Mutating a minibinder against a Rhodocyclales Rieske protein

The target was a Rieske 2Fe-2S domain-containing protein from Rhodocyclales.

Target sequence: MNTPLDLASLAVGDKPLIAYPFDPATRTVRDGSRLNRVLLIRLDPAGFDERTRARAAEGVLAYSAVCTHQGCDVTEYNPTENVLFCFCHFSKFQPAHGGEVVGGPAPRNLPLLPLRLEGGQLVVADTFTSRPGATL

Starting minibinder sequence: SRYRLRPSSGSDLDLFLEAVFRAARIALRRGEPYDYREIFRARLSPAERERYDRAMEEFLREEARRLR

Here is the predicted structure of the unmutated complex.
């Protein structure tokens, strides 16, 4: 049975969670393409820049989980450096700053998937801020 | 958009293995050195390492056949 994420189950400081878009009307998960793979992380929004905070919901951020370098998985968060990173070539992205690349070979920022709350539930508010996937 | 987000149904170990094998496949297809074995393995419990080693051996065997 496919169930959407319960916001209460994701605490500030938890390790990142991998998710896929879910259409509750048809009860279908859009997991047929890796480019829909999403990383969720909950952080203190006081540390977000303004644009990132505007696209977060209760401190929850969603990013493409596909590294912009060669399309490996982004699954890891280092709380000392405050970066998401991909362990293929250790590209590093700042989740509090719109996924900005701050290390490694990735040539562009990690795309952000805007979120909002609707009736206390986490919903996707818009398409990714840029095209997910490897850079050609 | 009216989409929600559903957590992946795979276990943490399954998602980790998927990411590791994708990285290995990319390296093999590009002819790049792939030396992540110890880094990834070090994050696993002893029981998980046994599963990891078996899965990696099978993966490498299958990739060698596909590249032939």
């Amino acid at each position: 049975m496919n169930t959407p994420l319960d916001l209460a189950s994701l605490a500030v400081g938890d390790k990142p969670l991998i998710a896929y878009p879910f259409d509750p009307a048809t009860r279908t998960v859009r997991d047929g393409s890796r480019l829909n793979r999403v990383l969720l992380i909950r952080l203190d929004p006081a540390g977000f820049d303004e644009r990132t905070r505007a696209r977060a919901a209760e401190g929850v951020l969603a990013y493409s989980a596909v590294c912009t370098h060669q399309g490996c998985d982004v699954t890891e968060y280092n709380p000392t450096e405050n970066v998401l990173f991909c362990f293929c070539h250790f590209s590093k992205f700042q989740p509090a700053h719109g996924g900005e690349v701050v290390g490694g070979p990735a040539p562009r920022n990690l795309p952000l998937l805007p979120l909002r709350l609707e009736g206390g539930q986490l919903v996707v508010a818009d398409t990714f801020t840029s095209r997910p996937g490897a850079t050609l | 958009s009216r989409y929600r987000l559903r957590p992946s149904s795979g276990s943490d170990l399954d998602l980790f293995l998927e990411a590791v094998f994708r990285a290995a496949r990319i390296a093999l297809r590009r002819g790049e050195p792939y030396d992540y074995r110890e880094i990834f393995r070090a994050r696993l419990s002893p029981a998980e390492r046994e599963r990891y080693d078996r899965a990696m051996e099978e993966f490498l065997r299958e990739e060698a056949r596909r590249l032939r």

All structures and effects on binding described here were computed, and however reasonable they look, none was measured.

Round 1 introduced G10R and F40G, which together were predicted to improve binding. Glycine removed the contact between binder loop residue F40 and target F87, and binder Y36 left target C88, but binder I39 gained a contact with target F90. The new loop arginine lay near target R37, a normally unfavorable pairing of like charges. These contacts did not readily explain the gain, and neither mutation could be credited alone. Both entered the parent sequence, the best design so far and the basis for further mutations.

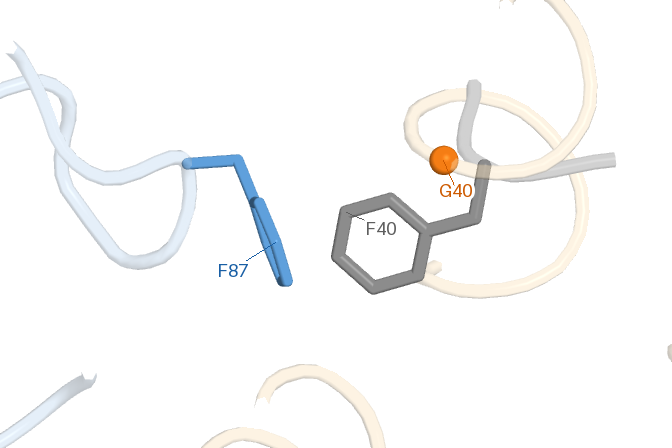
F40G beside target F87, with the old side chain in gray, the new one in orange and the target in blue. Each close-up shows one of several predicted models, with close polar atoms joined by dashes; the description keeps to bonds found in a majority of the models.

Round 2 tried R6P, which scored far below the parent sequence. In the binder's strand, R6 had hydrogen-bonded backbone to backbone with target Y20, bonded to the backbone of target M1, and rested against target F22 and V29. The variant could not be placed reliably. Proline lacks an amide hydrogen and restricts the backbone, so it probably disrupted the strand pairing.

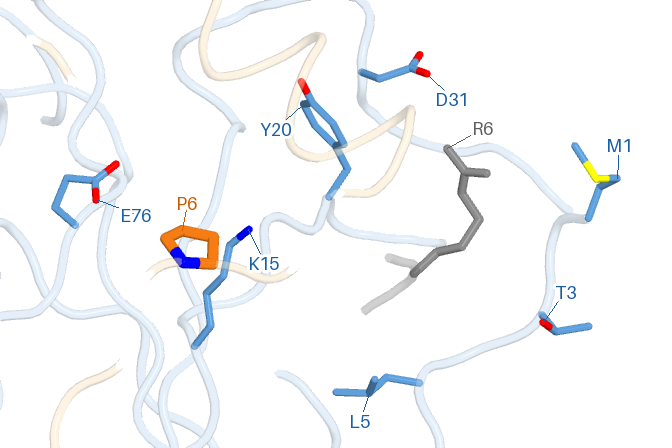
R6P, overlaid on the earlier pose, with target residues including M1, T3 and Y20.

In round 3, R6K and E18D left predicted binding essentially unchanged, and the parent sequence was retained. Binder K6 kept the backbone bond to target Y20 and the contact with F22, while trading target M1 and V29 for N2 and T3. In the binder's helix, the shorter D18 lost the salt bridge to target R37 and only grazed target D73. Unless the two effects cancelled, neither that bridge nor arginine specifically at position 6 was essential.

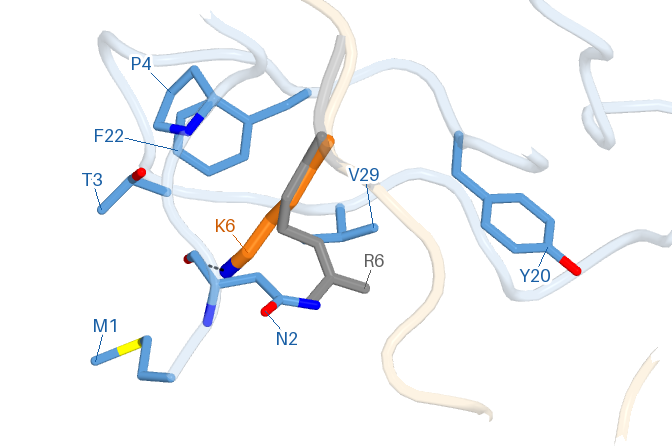
R6K among target M1, N2, T3, Y20, F22 and V29.

Round 4 paired S8A with A19K, and the modelled interface deteriorated sharply. Binder S8, just past the strand, had touched target I18 and shared a backbone hydrogen bond with it, while binder A19 in the helix had sat against target D73 and F87. No dependable pose emerged. Lysine may have been too bulky for the alanine's space despite the nearby acid, but its effect could not be separated from the loss of serine.

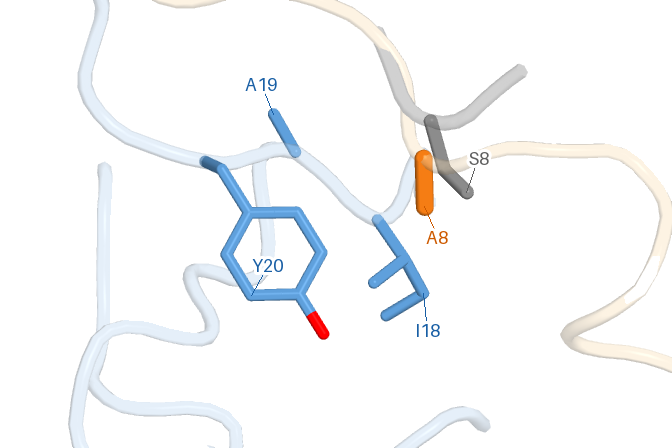
S8A next to target I18, A19 and Y20.

P7S, in round 5, was predicted to impair binding. The binder's strand proline had lain against target L5 and L17, whereas serine hydrogen-bonded to the backbone of target T3. Neighboring contacts rearranged too, with binder L5 losing target V38. The new hydrogen bonds apparently did not repay the lost hydrophobic packing. Proline thus suited position 7 although it had fared badly one residue earlier.

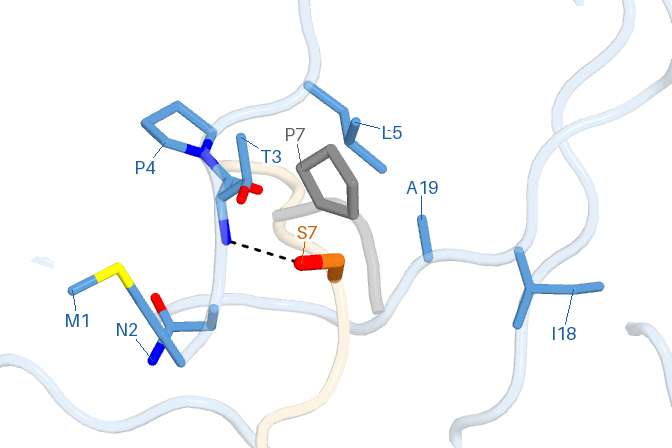
P7S with nearby target residues, including T3, P4 and L5.

Round 6 combined S8K with E18D and scored far below the parent sequence. The parent's backbone bond from binder S8 to target I18 and salt bridge from binder E18 to target R37 could not be assessed in the variant, whose placement was uncertain. Since E18D had been tolerated alongside R6K, suspicion fell mainly on the long, charged lysine at position 8, though it was not tested alone.

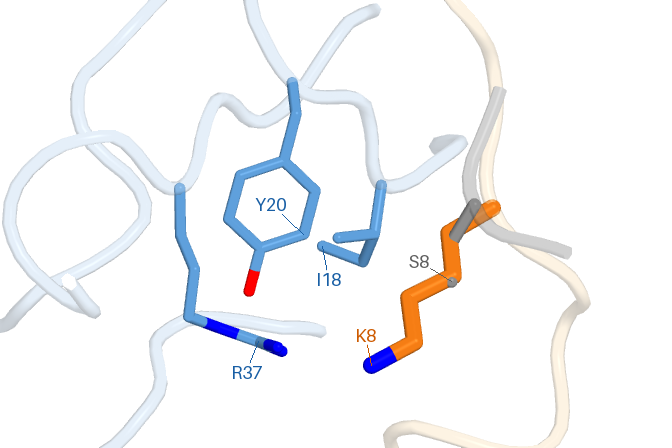
S8K near target I18, Y20 and R37.

With R22A and I26L in round 7, the modelled interface deteriorated. Binder R22 in the helix had formed a salt bridge with target D73, despite lying close to the positive target R34 and R37. Alanine still touched R34 but could not make the bridge. One turn along, binder I26 had contacted target Q70, whereas leucine only brushed Q70 and A134. Binder A23 and I39 also lost target C88 and F90, respectively. The bridge may have been worth more than the relief from repulsion, but either mutation could have caused the decline.

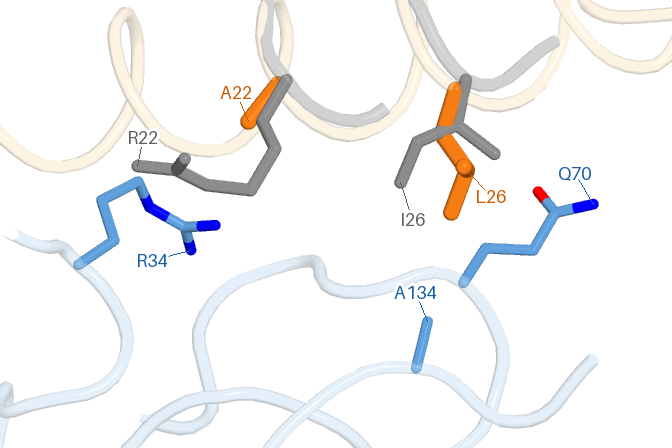
R22A and I26L with target R34, Q70 and A134, the old binder overlaid on the new pose.

Round 8 brought Y3L and L5P, which were predicted to impair binding severely. Binder Y3 had touched target P21, F22, D23, R30 and V124, hydrogen-bonding to the last two. In the strand, binder L5 had paired its backbone with target L5 and set its side chain against the hydrophobic target V38, L40 and V124. The variant had no trustworthy pose. Losing the tyrosine ring and hydroxyl and putting proline in the strand were both plausible causes.

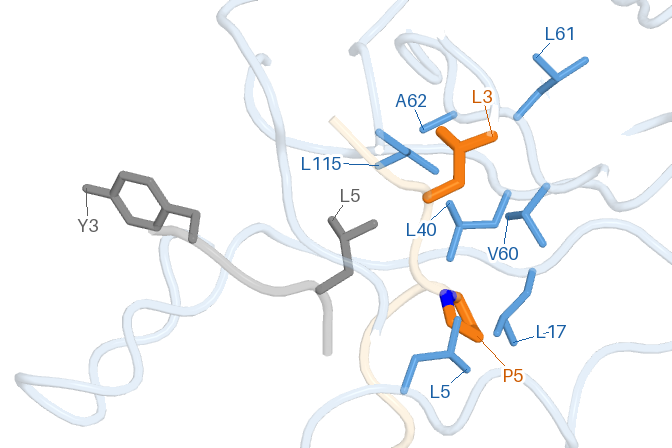
Y3L and L5P, overlaid on the earlier pose, with target residues including L5, L17, L40 and L115.

R4K, the mutation of round 9, scored far below the parent sequence. Binder R4 in the strand had contacted target P4, P24 and V123, with a backbone hydrogen bond to target F22 and another hydrogen bond to Q121. With lysine, the complex could not be modelled with confidence. Positive charge alone evidently did not suffice. Arginine's broad, flat tip may have mattered, but the contacts did not explain so large a loss.

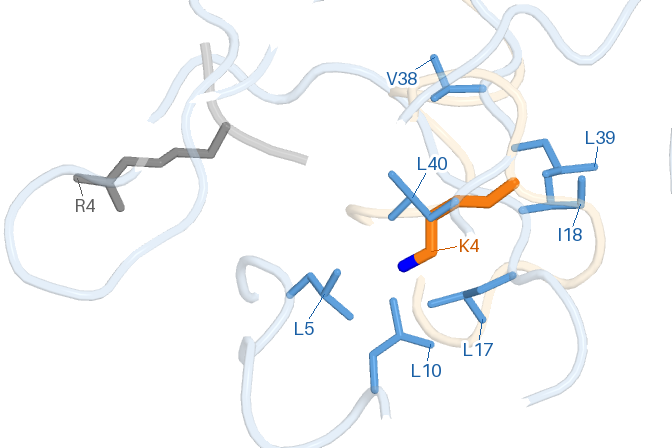
R4K, overlaid on the earlier pose, with target residues including L5, L17, V38 and L40.

Round 10 made R2N and R30S, and the modelled interface improved. Binder R2 had formed a salt bridge with target E118 while pressing against the like-charged target R116. Asparagine gave up both and only skimmed target P24. In the helix, binder S30 dropped the arginine's contact with target Q70. Elsewhere, binder R4 gained packing against target F22, and binder Y34 replaced I39 against target F90. Reduced repulsion may have helped, although neither mutation was isolated. Both joined the parent sequence.

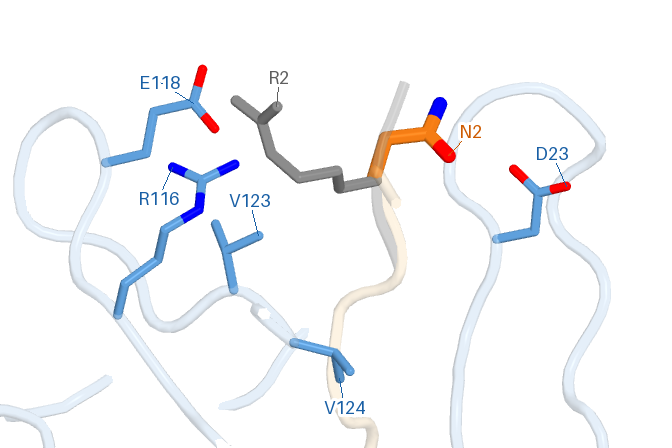
R2N with target D23, R116, E118, V123 and V124.

In round 11, S8D scored below this new parent sequence. Aspartate kept the backbone bond and contact with target I18 but lost the serine's contact with target Y20. Among other shifts, binder P7 lost target L17 and binder R4 lost its packing against target F22. A larger, charged side chain seemed to unsettle the adjoining strand.

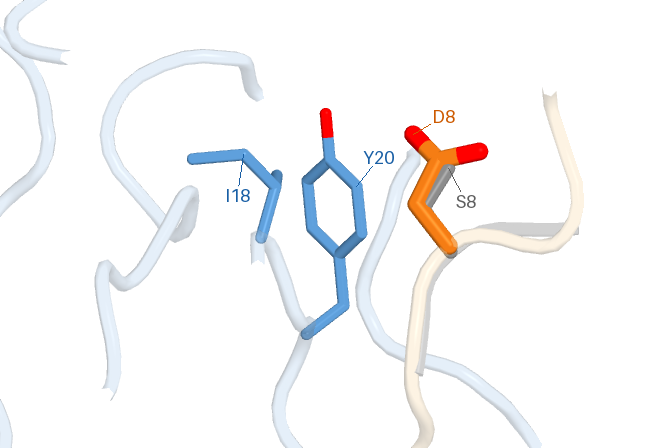
S8D beside target I18 and Y20.

Round 12 tested R22E with I39P, a pair predicted to impair binding greatly. Binder R22 had touched target R34 and C72 and bridged to D73, while binder loop residue I39 had leaned on target F87. No reliable arrangement was found for the variant. Glutamate could have repelled target D73, and proline could have distorted the loop, but their shares were unknown.

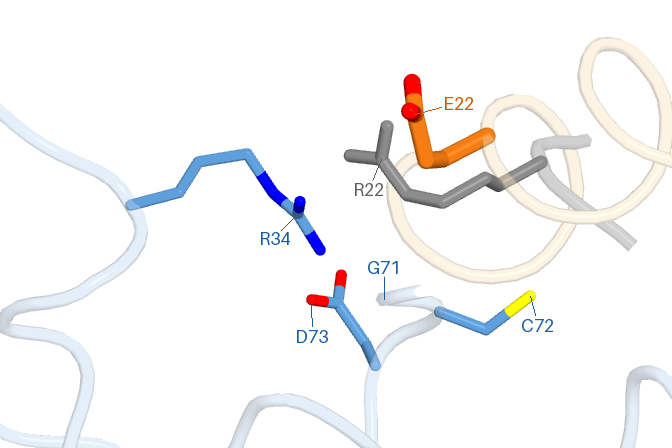
R22E with target R34, G71, C72 and D73.

After R4I and R22D in round 13, the modelled interface deteriorated markedly. Binder I4 kept the backbone bond to target F22 but no longer reached target P24 or V123. Binder D22 formed a salt bridge with target R34, replacing the arginine's bridge to D73. The pose shifted, and binder L5 lost target V38, binder P7 lost target L17, and binder S8 exchanged its backbone bond to target I18 for a hydrogen bond to target D31. The new salt bridge apparently could not offset these losses along the strand.

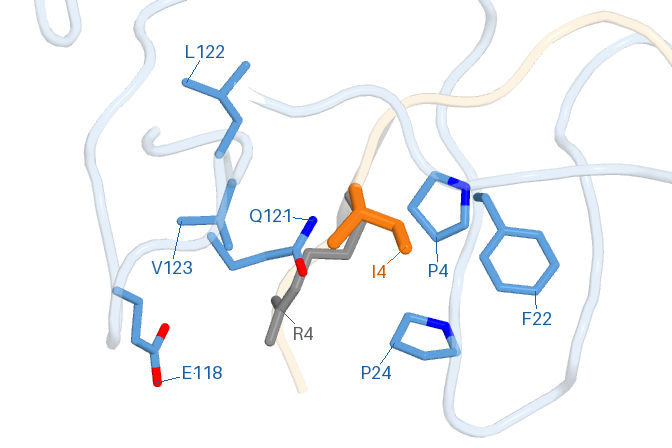
R4I among target P4, F22, P24, Q121 and V123.

Round 14 introduced I26V, which scored above the parent sequence and was carried forward. Both isoleucine and valine at this helix position touched target C88, and no other contact changed. Valine is likewise branched but one carbon smaller, so it may have fitted more easily, though the contacts themselves offered no explanation.

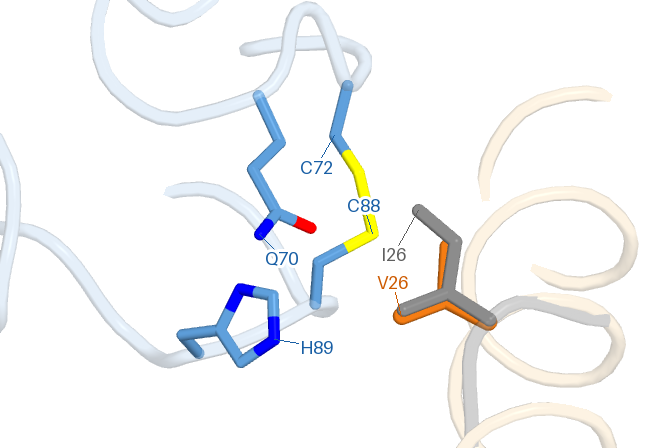
I26V near target Q70, C72, C88 and H89.

S8D and S9N, in round 15, were predicted to impair binding. Binder D8 again held target I18 but lost Y20, and binder P7 again lost target L17. Binder S9 had made no stable contact, and asparagine only just reached target M1. The resemblance to round 11 suggested that the aspartate was chiefly responsible.

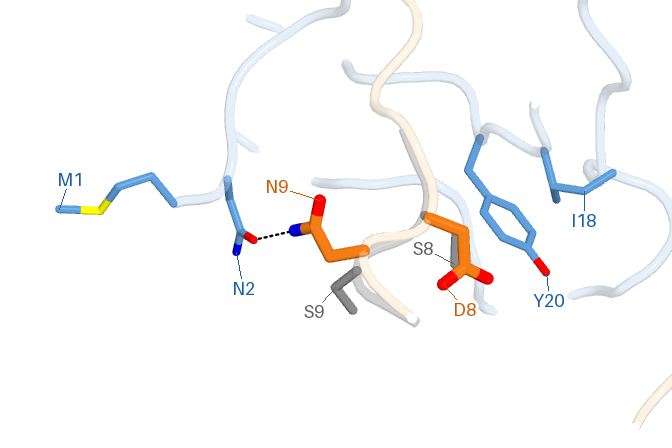
S8D and S9N with target M1, N2, I18 and Y20.

Round 16 combined E18Q and A23D, and the variant scored far below the parent sequence. Binder E18 had bridged to target R37 while lying near the like-charged D73, and binder A23 had nestled against target F87 and C88. The variant's pose was unresolved. Burying an acid against that nonpolar patch seemed the likelier cause, since loss of the bridge had been tolerated in round 3, but the mutations were not separated.

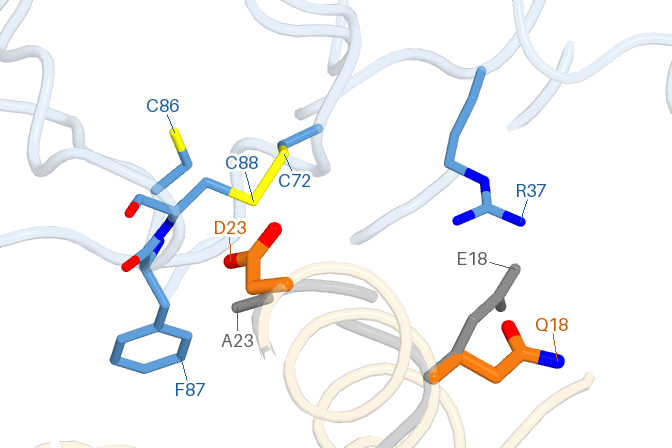
A23D and E18Q, overlaid on the earlier pose, with target R37, C72, C86, F87 and C88.

The best design overall came from round 14 and carried R2N, G10R, I26V, R30S and F40G. It scored far above the starting design, and its interface was predicted with confidence.

Final sequence: SNYRLRPSSRSDLDLFLEAVFRAARVALRSGEPYDYREIGRARLSPAERERYDRAMEEFLREEARRLR

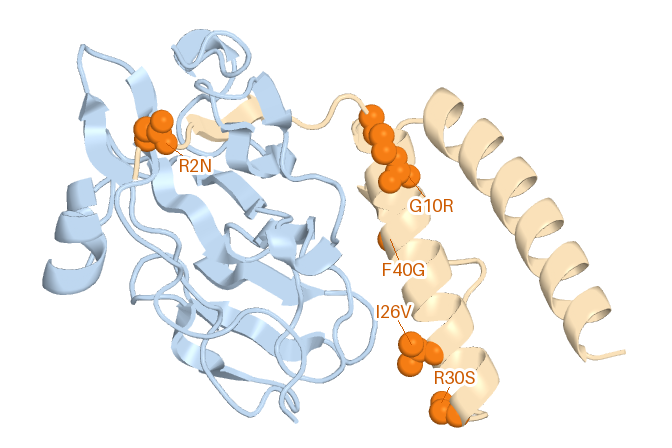
The final complex, with the target in pale blue, the binder in pale orange and the side chains that differ from the start as orange spheres.

Taken together, the predictions favored a binder that held this target in two places. The first was an extended segment in which binder Y3, R4, R6 and S8 made backbone hydrogen bonds with target V124, F22, Y20 and I18, respectively. The preferred side chains were arginine at 4, arginine or probably lysine at 6, proline at 7 and a small, neutral serine at 8. Tyrosine at 3 and hydrophobic leucine at 5 also appeared important, although they were changed only together.

The second was the binder's helix and following loop. Here the predictions favored arginine at 22 opposite target D73, small alanines at 19 and 23, and valine at 26 against target C88, though only position 26 was tested alone. Nonpolar binder F16, V20 and I39 surrounded target F87, with binder Y34 against target F90. The predicted gains came from mutations around the edges of these two regions. The changes to avoid were proline at binder position 6, lysine at 4, serine at 7 and charge at 8, and, on the weaker evidence of paired mutations, proline at 5 or 39, lysine at 19 and an acid at 22 or 23.